# Designing an antibody Fv against toxin Y4kP

The target, bacterial toxin Y4kP: MKIEWLPVAEKNRASQLAYVAERNLWAAIDMGDAIEAAVERLVEHPHIGRLGRREGTRELVVVGTPYVIAYRIESETVVILRLLHGAQRWPRRL

The starting antibody Fv: VH: EVKLDETGGGLVQPGRPMKLSCVASGFDFRTIFMNWVRQSPEKGLEWVAQIFIGGPNSETYYSDSVKGRFTISRDDSKSSVYLQMNNLRAEDMGIYYCTSLRRSGAYWGQGTLVTVSA VL: DVVMTQTPLSLPVSLGDQASISCRSSQSLQDDNGNSYLHWYLQKPGQSPKLLIYKNSNRASGVPDRFSGSGSGTDFTLKISRVEAEDLGVYFCSQALYVWLTFGGGTKLEIK

Predicted structure:
Amino acid sequence: MKIEWLPVAEKNRASQLAYVAERNLWAAIDMGDAIEAAVERLVEHPHIGRLGRREGTRELVVVGTPYVIAYRIESETVVILRLLHGAQRWPRRL
Amino acid sequence: EVKLDETGGGLVQPGRPMKLSCVASGFDFRTIFMNWVRQSPEKGLEWVAQIFIGGPNSETYYSDSVKGRFTISRDDSKSSVYLQMNNLRAEDMGIYYCTSLRRSGAYWGQGTLVTVSA
Amino acid sequence: DVVMTQTPLSLPVSLGDQASISCRSSQSLQDDNGNSYLHWYLQKPGQSPKLLIYKNSNRASGVPDRFSGSGSGTDFTLKISRVEAEDLGVYFCSQALYVWLTFGGGTKLEIK
Repeated sequence: MKIEWLPVAEKNRASQLAYVAERNLWAAIDMGDAIEAAVERLVEHPHIGRLGRREGTRELVVVGTPYVIAYRIESETVVILRLLHGAQRWPRRL
Repeated sequence: EVKLDETGGGLVQPGRPMKLSCVASGFDFRTIFMNWVRQSPEKGLEWVAQIFIGGPNSETYYSDSVKGRFTISRDDSKSSVYLQMNNLRAEDMGIYYCTSLRRSGAYWGQGTLVTVSA
Repeated sequence: DVVMTQTPLSLPVSLGDQASISCRSSQSLQDDNGNSYLHWYLQKPGQSPKLLIYKNSNRASGVPDRFSGSGSGTDFTLKISRVEAEDLGVYFCSQALYVWLTFGGGTKLEIK
């Protein structure tokens, strides 16, 4: 499986990690590594995420972080739609 | 495997500019915070600049000794990080490393030597 | 800025000896969860630094278990239980709690 990040999802990741890094740099490094590990799991096992809050999507909790990956599977590609804090209000459209 | 390769060092006169490049391979460069760290006999290891992930809007941070003179940037399509050094001073000379910090291992390039000579 | 102070500057040893290197920070490197963001690097002659220990006590991949880190707050120690020839070089402590990284002055481990 290939991985594709939507621009908004890349912005989500960058913003969340920057917020953490300004307070604790290594914690941001750990969280970045956790996100990468979660994405690698989706490369190998794209269906492991629960069915998402929006139709046609799936959600994977990033272990050890408050983050959730919202994604969909299109042919040979996992499309990362959002990276959200689990307590955030979910967007109406992914 | 992860590799970082610095280039662009050399001899430069005080007040002149120089640009360093670092090419990364073996990982998804878009997910990596990148640093420049320099090493000299007088000051040892000294952090210079950091750039966060996030493409063209990546946040940057600078040590006070270089702020206003140096600019760190990245080009994710080329897996590269750069350091534009303007108005070089004698205290800027040393070996410049690009580095990334990861739990699975911190990665440092081989370094590129910057010599500032009147 | 967080000032990192290493002692000793030079540590002559015989192969097989235990070695101990101290690092002190000018302020606590511990977060609210008790993690200490103190790291150790080894720089062998002619090489760039390589990570040995991260977050005080965690060995990086491929680092032998004869290396151990301990301490808390502002006082940290790297121990090598049985020095081997491949362990020779300069050891640096570093903090990565803040974006502005700082490093200790180094400790040269050498054969006496």

The site is largely helical, running from Glu10 to Glu36. It offers hydrophobic side chains (Leu17, Leu25, Trp26, Ile29), a loop residue (Asn24) and several acids, including Glu22, Asp30, Asp33 and Glu36.

All structures and binding effects here are computed and would need experiments to confirm them. Numbering is sequential along each chain rather than by an antibody scheme. Antibody residues are marked heavy-chain or light-chain, and unmarked residues belong to the target. Each round modifies the best design so far, called the working design.

## Round 1: heavy-chain Phe52→Gly / light-chain Leu97→Phe

Heavy-chain Phe52, in CDR-H2, rests against Ala18 and Ala21. Light-chain Leu97, in CDR-L3, touches Asn24 and forms a backbone hydrogen bond with Leu25. How do these substitutions alter recognition of the target?

Prediction: Recognition worsens.

The new phenylalanine keeps the leucine's contacts, but glycine loses both alanines. Uncovering that hydrophobic patch is the likelier cost. The starting design stays.

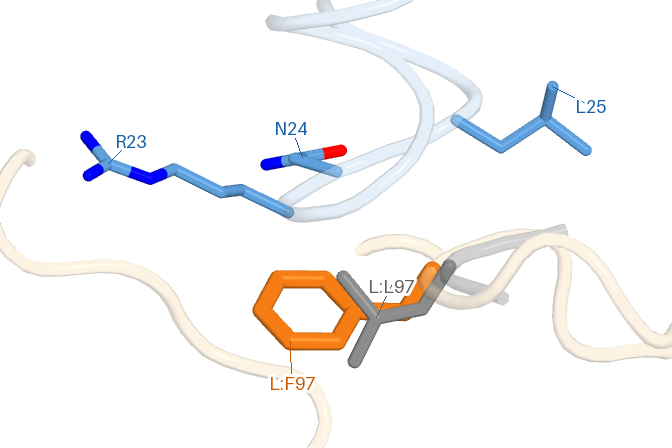
Light-chain Leu97→Phe beside Arg23, Asn24 and Leu25, with the old side chain gray, the new one orange and target residues blue. Only one of the repeated predictions is pictured each time, with dashes for its possible hydrogen bonds; the text goes by what most predictions agree on, which may be fewer bonds.

## Round 2: heavy-chain Arg103→Ser / light-chain Ala96→Gly

Heavy-chain Arg103, in CDR-H3, makes a salt bridge with Asp30 and a backbone hydrogen bond to Asp33. Light-chain Ala96, in CDR-L3, touches Trp26 and bonds to its backbone. Does this pair help or harm binding?

Prediction: It helps.

Serine hydrogen-bonds to both aspartates, and both backbone bonds survive. A short hydroxyl side chain may fit neatly between the acids, though the glycine could also contribute. Both substitutions enter the working design.

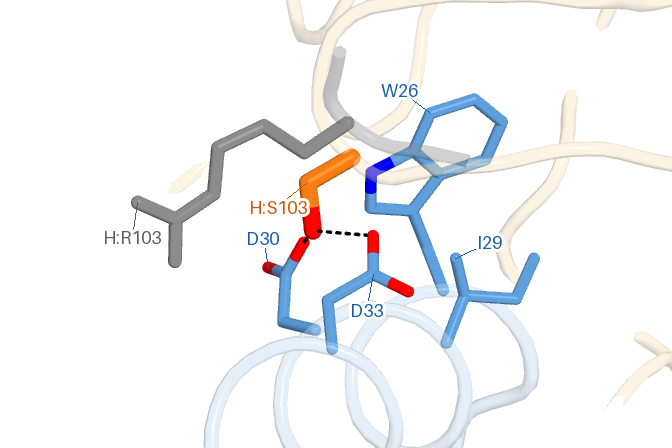
Heavy-chain Arg103→Ser with Trp26, Ile29, Asp30 and Asp33.

## Round 3: heavy-chain Ile53→Val / heavy-chain Ser103→Arg / light-chain Leu97→Phe

Heavy-chain Ile53, in CDR-H2, lies against Arg13 and Ala14. Heavy-chain Ser103 links the two aspartates, and light-chain Leu97 meets Asn24 and Leu25. What is the likely effect?

Prediction: Likely a large loss in binding.

Valine trades Arg13 for Leu17, and phenylalanine preserves the leucine's contacts. Arginine keeps only the backbone bond to Asp33. Losing the serine's bonds may contribute, but no substitution can be singled out. None is kept.

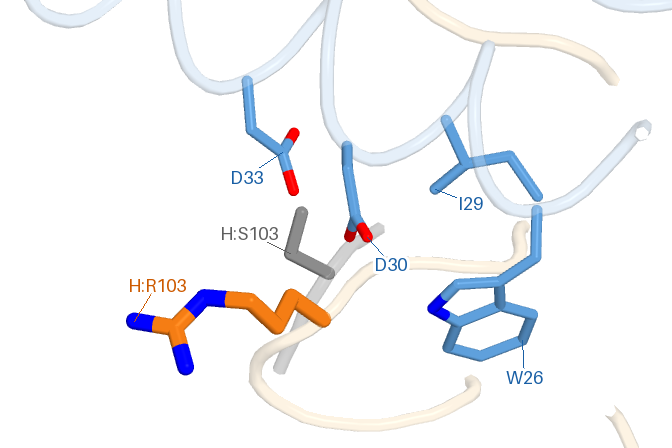
Heavy-chain Ser103→Arg with Trp26, Ile29, Asp30 and Asp33.

## Round 4: heavy-chain Asp28→Asn

Heavy-chain Asp28, in CDR-H1, sits near the similarly charged Glu36. What consequence does the substitution have for binding?

Prediction: Binding becomes stronger.

Asparagine hydrogen-bonds to Glu36, and heavy-chain Ser103 gains a backbone bond to Trp26. The amide probably turns repulsion into attraction with almost no change in size. It joins the working design.

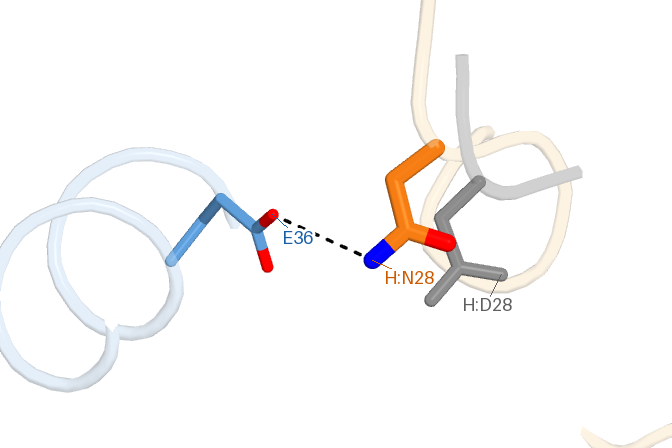
Heavy-chain Asp28→Asn beside Glu36.

## Round 5: heavy-chain Arg30→Lys / heavy-chain Gly55→Ala / light-chain Val99→Ile

Heavy-chain Arg30, in CDR-H1, forms a salt bridge with Glu10. Heavy-chain Gly55, in CDR-H2, has no lasting contact, and light-chain Val99, in CDR-L3, only grazes Ala21 and Leu25. Is this variant an improvement over the working design?

Prediction: Yes, an improvement.

Lysine keeps the salt bridge, although it lies near the positive Arg13, and alanine stays clear of the target. Isoleucine settles against Ala21 and Glu22, so its extra carbon may fill a gap. All three are carried forward, their separate effects unknown.

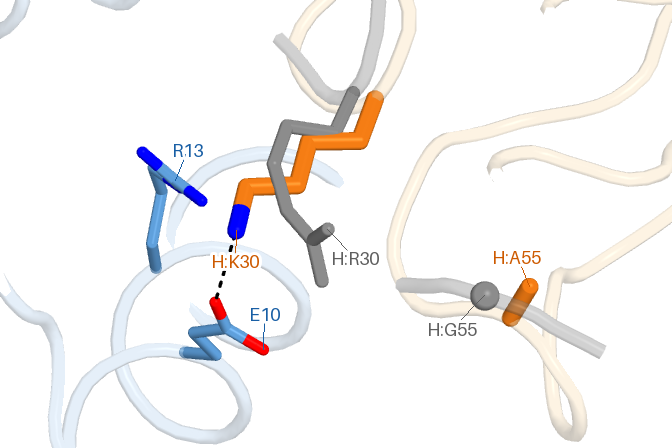
Heavy-chain Arg30→Lys / Gly55→Ala with Glu10 and Arg13.

## Round 6: heavy-chain Pro56→Gly

Heavy-chain Pro56, in CDR-H2, makes no persistent contact with the target. How does replacing it alter recognition?

Prediction: Recognition worsens sharply.

Glycine makes no contact either, but heavy-chain Asn28 loses its bond to Glu36. Local contacts do not explain so large a drop. Proline may hold the loop in a shape that flexible glycine cannot maintain. The proline stays.

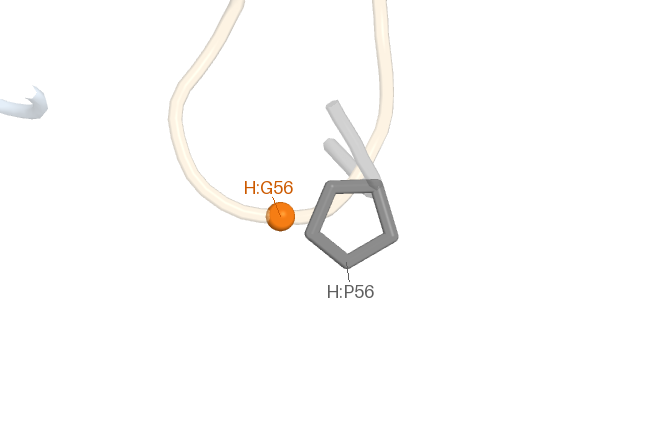
Heavy-chain Pro56→Gly, with no target residue near enough to draw.

## Round 7: heavy-chain Pro56→Gly / light-chain Ser36→Asn

Neither heavy-chain Pro56 nor light-chain Ser36, in CDR-L1, consistently touches the target. Does changing both help or harm binding?

Prediction: It harms binding badly.

Neither replacement engages the target. Elsewhere, Glu36 loses heavy-chain Asn28 but bonds to heavy-chain Thr31 and Arg102, while heavy-chain Phe33 trades Leu17 for Ile29. Given round 6, losing the proline could account for the drop. The pair is dropped.

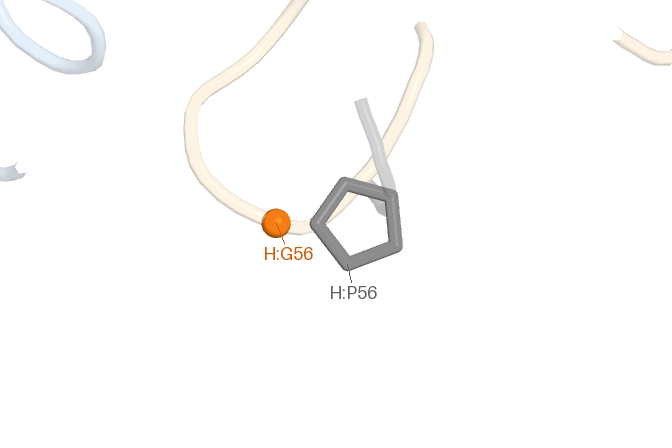
Heavy-chain Pro56→Gly, with the old binder overlaid on the new pose and no target residue within drawing range.

## Round 8: heavy-chain Asn28→Arg / light-chain Gly96→Trp

Heavy-chain Asn28 hydrogen-bonds to Glu36, and light-chain Gly96 bonds to the Trp26 backbone. What is the likely effect of two larger side chains?

Prediction: Likely a large loss in binding.

Arginine gives up Glu36 and merely brushes Glu40. Tryptophan keeps the backbone bond and presses against Trp26 and Ile29, while heavy-chain Phe33 gains Ile29 but loses Ala21 and Leu25. The added bulk may displace existing packing. Neither is kept.

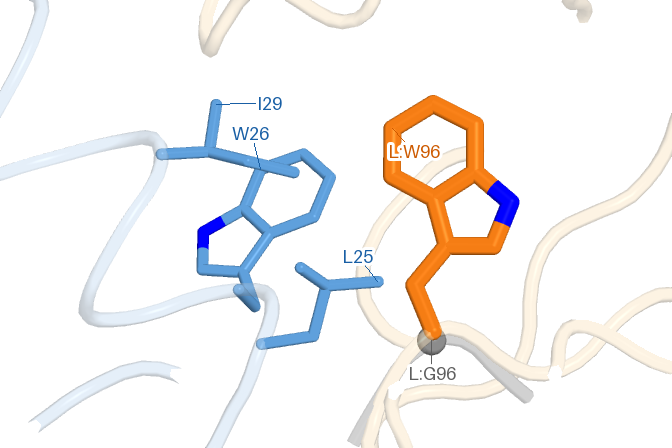
Light-chain Gly96→Trp with Leu25, Trp26 and Ile29.

## Round 9: heavy-chain Ser103→Arg / light-chain Lys55→Leu

Heavy-chain Ser103 bonds to Asp30 and Asp33. Light-chain Lys55, in CDR-L2, lies along Trp26 and forms a salt bridge with Asp30. What consequence does this pair have for binding?

Prediction: Binding becomes weaker.

Both replacements touch Trp26, and arginine takes over the salt bridge to Asp30. That apparently fails to compensate for the lysine's charge and the serine's hydrogen bonds together. The working design stands.

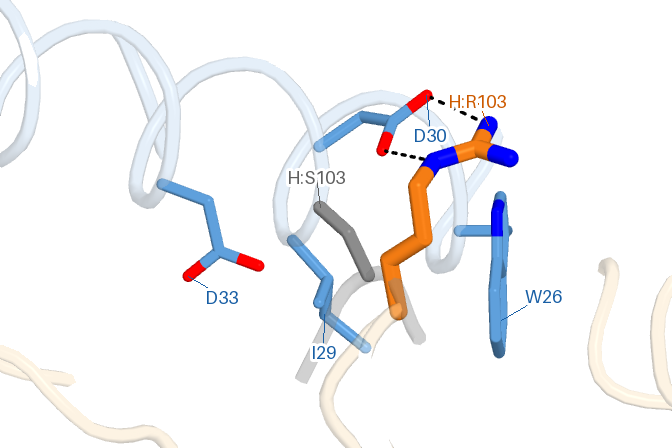
Heavy-chain Ser103→Arg with Trp26, Ile29, Asp30 and Asp33.

## Round 10: heavy-chain Arg102→Asn / light-chain Tyr37→Leu / light-chain Leu97→Val

Heavy-chain Arg102, in CDR-H3, forms a salt bridge with Asp33. Light-chain Tyr37, in CDR-L1, hydrogen-bonds to Asn24 and covers both it and Trp26. Light-chain Leu97 also touches Asn24. Is this variant an improvement?

Prediction: No, it is a long step backward.

The salt bridge disappears, and both light-chain replacements lose Asn24, although light-chain Asp31 now bonds to it. Heavy-chain Gln50 also loses Leu25. These losses probably add up, and all three substitutions are discarded.

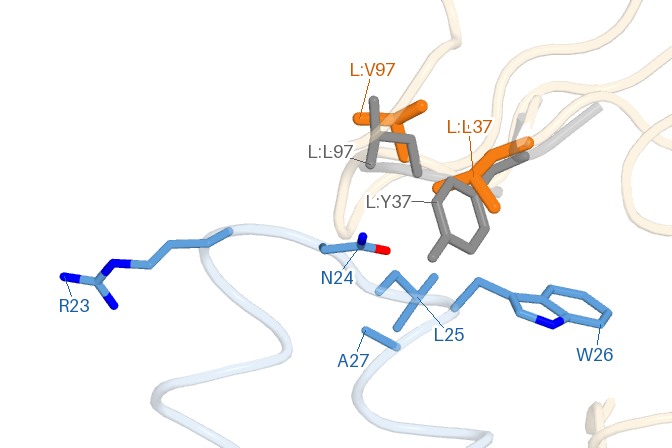
Light-chain Leu97→Val / Tyr37→Leu around Asn24, Leu25 and Trp26.

## Round 11: heavy-chain Thr31→Glu

Heavy-chain Thr31, in CDR-H1, rests against Glu36. How does glutamate here alter recognition?

Prediction: Recognition worsens.

Glutamate forms a salt bridge with Arg13, and heavy-chain Arg102 gains one with Glu36. However, Glu36 loses its contacts with heavy-chain Asn28 and position 31. An acid this near Glu36 may cost more than the new bridges return. Threonine stays.

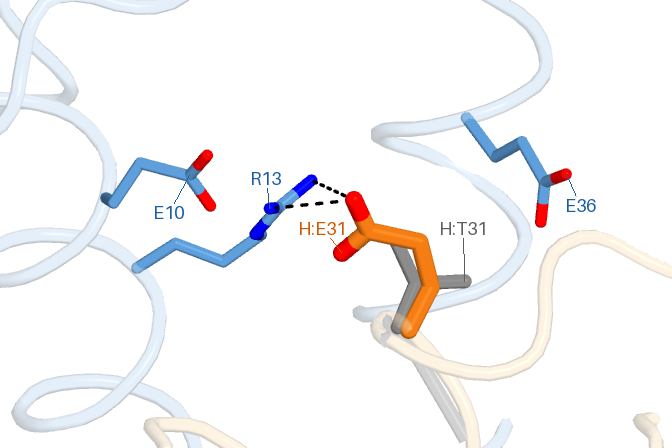
Heavy-chain Thr31→Glu with Glu10, Arg13 and Glu36.

## Round 12: light-chain Tyr37→Phe / light-chain Leu97→Phe

Both light-chain residues touch Asn24. The tyrosine also hydrogen-bonds to it and lies against Trp26. Does this pair help or harm binding?

Prediction: Neither, really.

The packing and the backbone bond to Leu25 persist, and only the hydroxyl's bond is lost. This suggests that the tyrosine's ring matters more than its hydroxyl. The working design is unchanged.

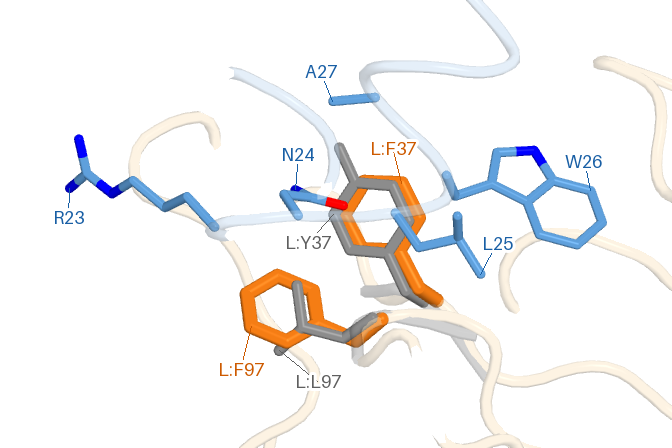
Light-chain Leu97→Phe / Tyr37→Phe around Asn24, Leu25 and Trp26.

## Round 13: heavy-chain Gly105→Glu / light-chain Tyr37→His / light-chain Tyr98→Glu

Heavy-chain Gly105, in CDR-H3, grazes Trp26, and light-chain Tyr98, in CDR-L3, grazes Leu25. Light-chain Tyr37 covers Asn24 and Trp26. What is the likely effect?

Prediction: Likely a loss in binding.

Histidine hydrogen-bonds to Asn24 but no longer packs against it, and neither glutamate gains a partner. The smaller ring may be responsible, as may extra negative charge near an acidic site. None is retained.

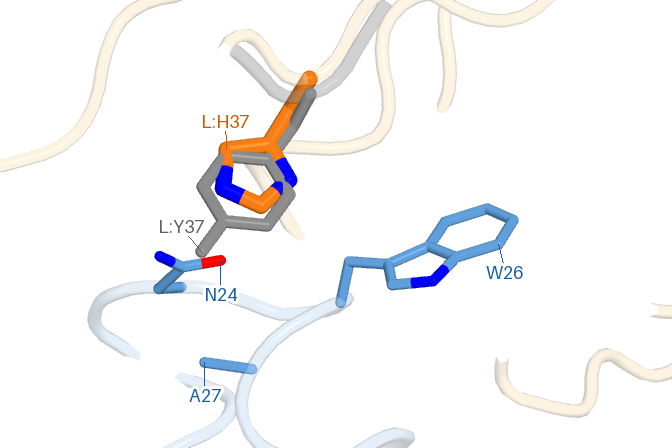
Light-chain Tyr37→His with Asn24, Trp26 and Ala27.

## Round 14: light-chain Tyr98→Phe

Light-chain Tyr98 has only a glancing contact with Leu25. What consequence does removing its hydroxyl have for binding?

Prediction: Binding is essentially unchanged.

Phenylalanine makes the same faint contact, so the hydroxyl seems to contribute little. The working design keeps tyrosine.

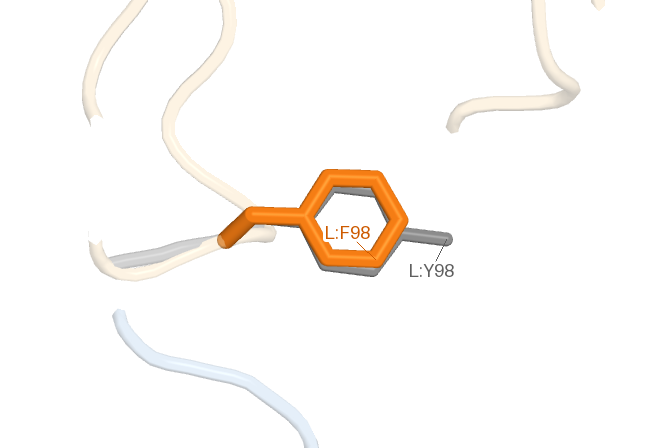
Light-chain Tyr98→Phe, with no target residue close enough to show.

## Round 15: heavy-chain Thr31→Ser / light-chain Tyr37→His

Heavy-chain Thr31 touches Glu36, while light-chain Tyr37 meets Asn24 and Trp26. Is this variant an improvement over the working design?

Prediction: No, it is a step backward.

Serine adds a hydrogen bond to Glu36, and light-chain Asp31 adds one to Asn24. Histidine again bonds to Asn24 without packing against it. The echo of round 13 points toward histidine, though it is never tried alone. Neither is kept.

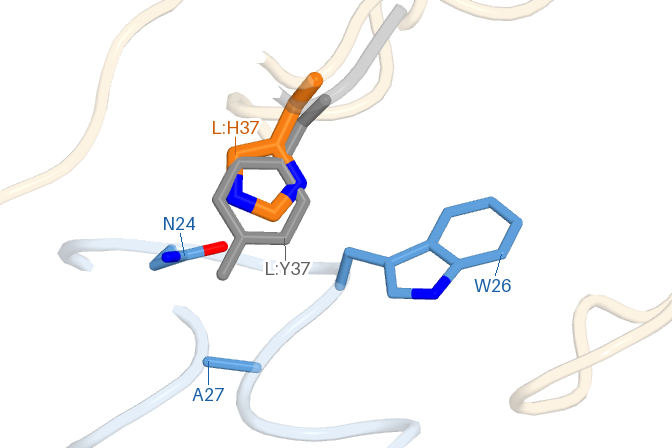
Light-chain Tyr37→His with Asn24, Trp26 and Ala27.

## Round 16: heavy-chain Phe52→Leu / heavy-chain Ser103→Arg

Heavy-chain Phe52 covers Ala18 and Ala21, and heavy-chain Ser103 bonds to Asp30 and Asp33. How does this pair alter recognition?

Prediction: Recognition is about the same.

Leucine retains only Ala18, and arginine just skims Trp26 and the aspartates. New contacts of heavy-chain Phe33 with Ile29 and heavy-chain Tyr61 with Glu22 may compensate. Arginine here therefore does not always bring a predicted loss. The working design stands.

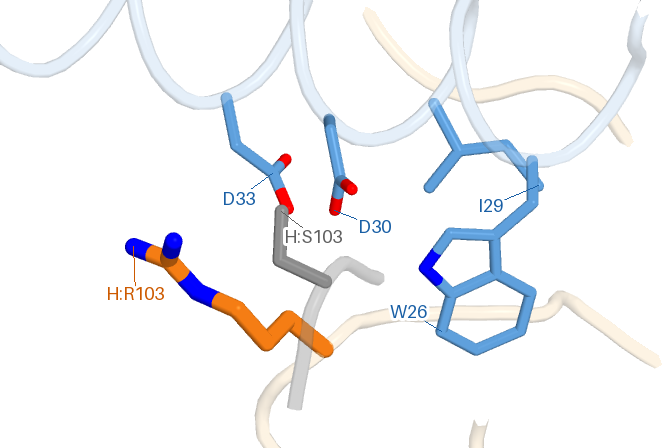
Heavy-chain Ser103→Arg with Trp26, Ile29, Asp30 and Asp33.

## Round 17: heavy-chain Phe33→Tyr / heavy-chain Arg102→Glu / heavy-chain Ser103→Thr

Heavy-chain Phe33, in CDR-H1, nestles among Leu17, Ala21, Leu25 and Ala28. Heavy-chain Arg102 pairs with Asp33, and heavy-chain Ser103 bonds to both aspartates. Do these substitutions help or harm binding?

Prediction: They harm it severely.

Threonine preserves the serine's bonds, but tyrosine leaves the hydrophobic patch for Ile29, glutamate loses the salt bridge, and heavy-chain Asn28 loses Glu36. A hydroxyl in a nonpolar patch and an acid near Asp33 are both plausible causes. None is adopted.

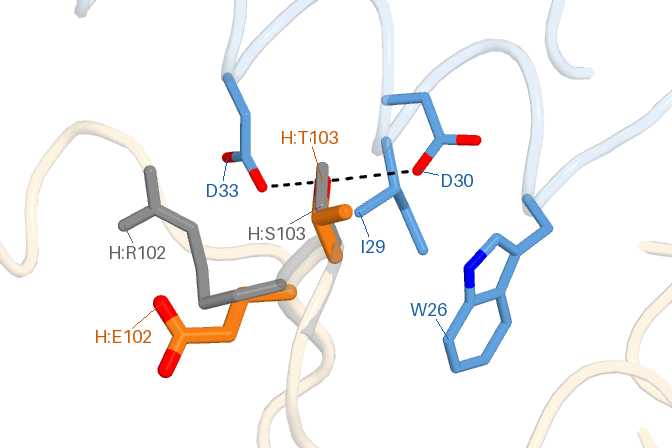
Heavy-chain Ser103→Thr / Arg102→Glu with Trp26, Ile29, Asp30 and Asp33.

## Round 18: heavy-chain Arg102→Ser / light-chain Leu97→Pro

Heavy-chain Arg102 forms its salt bridge with Asp33, and light-chain Leu97 meets Asn24 and Leu25. What is the likely effect?

Prediction: Likely a large loss in binding.

Serine makes only faint contacts, and proline keeps the Leu25 backbone bond but loses Asn24. Heavy-chain Ser103 also loses Asp30, and heavy-chain Phe33 loses Leu17. Every variant lacking heavy-chain Arg102 fares much worse, suggesting that its charge matters, although each carries other substitutions. Both are discarded.

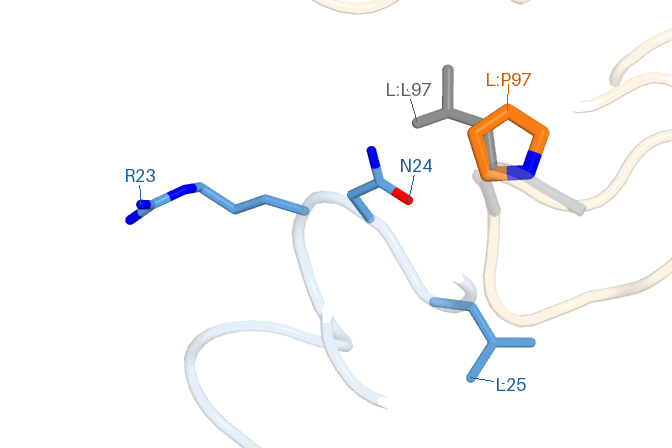
Light-chain Leu97→Pro beside Arg23, Asn24 and Leu25.

## The final design

The best design overall comes from round 5. It carries heavy-chain Asp28→Asn / Arg30→Lys / Gly55→Ala / Arg103→Ser and light-chain Ala96→Gly / Val99→Ile. It is predicted to bind far better than the start, and its interface is modelled with confidence.

Its sequence: VH: EVKLDETGGGLVQPGRPMKLSCVASGFNFKTIFMNWVRQSPEKGLEWVAQIFIGAPNSETYYSDSVKGRFTISRDDSKSSVYLQMNNLRAEDMGIYYCTSLRSSGAYWGQGTLVTVSA VL: DVVMTQTPLSLPVSLGDQASISCRSSQSLQDDNGNSYLHWYLQKPGQSPKLLIYKNSNRASGVPDRFSGSGSGTDFTLKISRVEAEDLGVYFCSQGLYIWLTFGGGTKLEIK

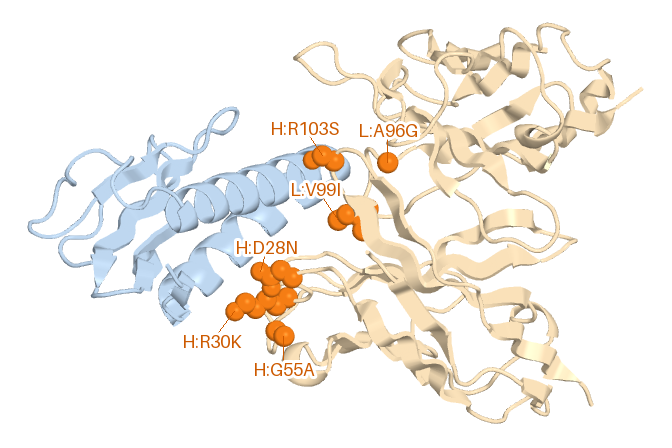
The final complex, with the target pale blue, the binder pale orange and side chains that differ from the start as orange spheres.

## What this target wants from a binder

The predictions favor hydrophobic cover at the center of the site: heavy-chain Phe33 among Leu17, Ala21, Leu25 and Ala28, a large nonpolar residue at heavy-chain position 52, and light-chain Ile99 against Ala21. Trp26 is enclosed by heavy-chain Leu101 and light-chain Tyr37, His39 and Lys55. Tyrosine or phenylalanine suits light-chain position 37, and leucine or phenylalanine suits light-chain position 97. Light-chain positions 96 and 97 bond to the target's backbone, with glycine favored at 96.

For the acids, the predictions favor positive charges and hydrogen-bond donors: heavy-chain Lys30 for Glu10, light-chain Lys55 for Asp30, heavy-chain Arg102 for Asp33, heavy-chain Ser103 for both aspartates, and heavy-chain Asn28 for Glu36.

Substitutions tried alone argue against acids at heavy-chain positions 28 and 31, and against glycine in place of heavy-chain Pro56, even though it has no lasting target contact. Less certainly, the combined substitutions argue against replacing heavy-chain Arg102, glycine at heavy-chain position 52, tyrosine at heavy-chain position 33, histidine at light-chain position 37 and bulk at light-chain position 96.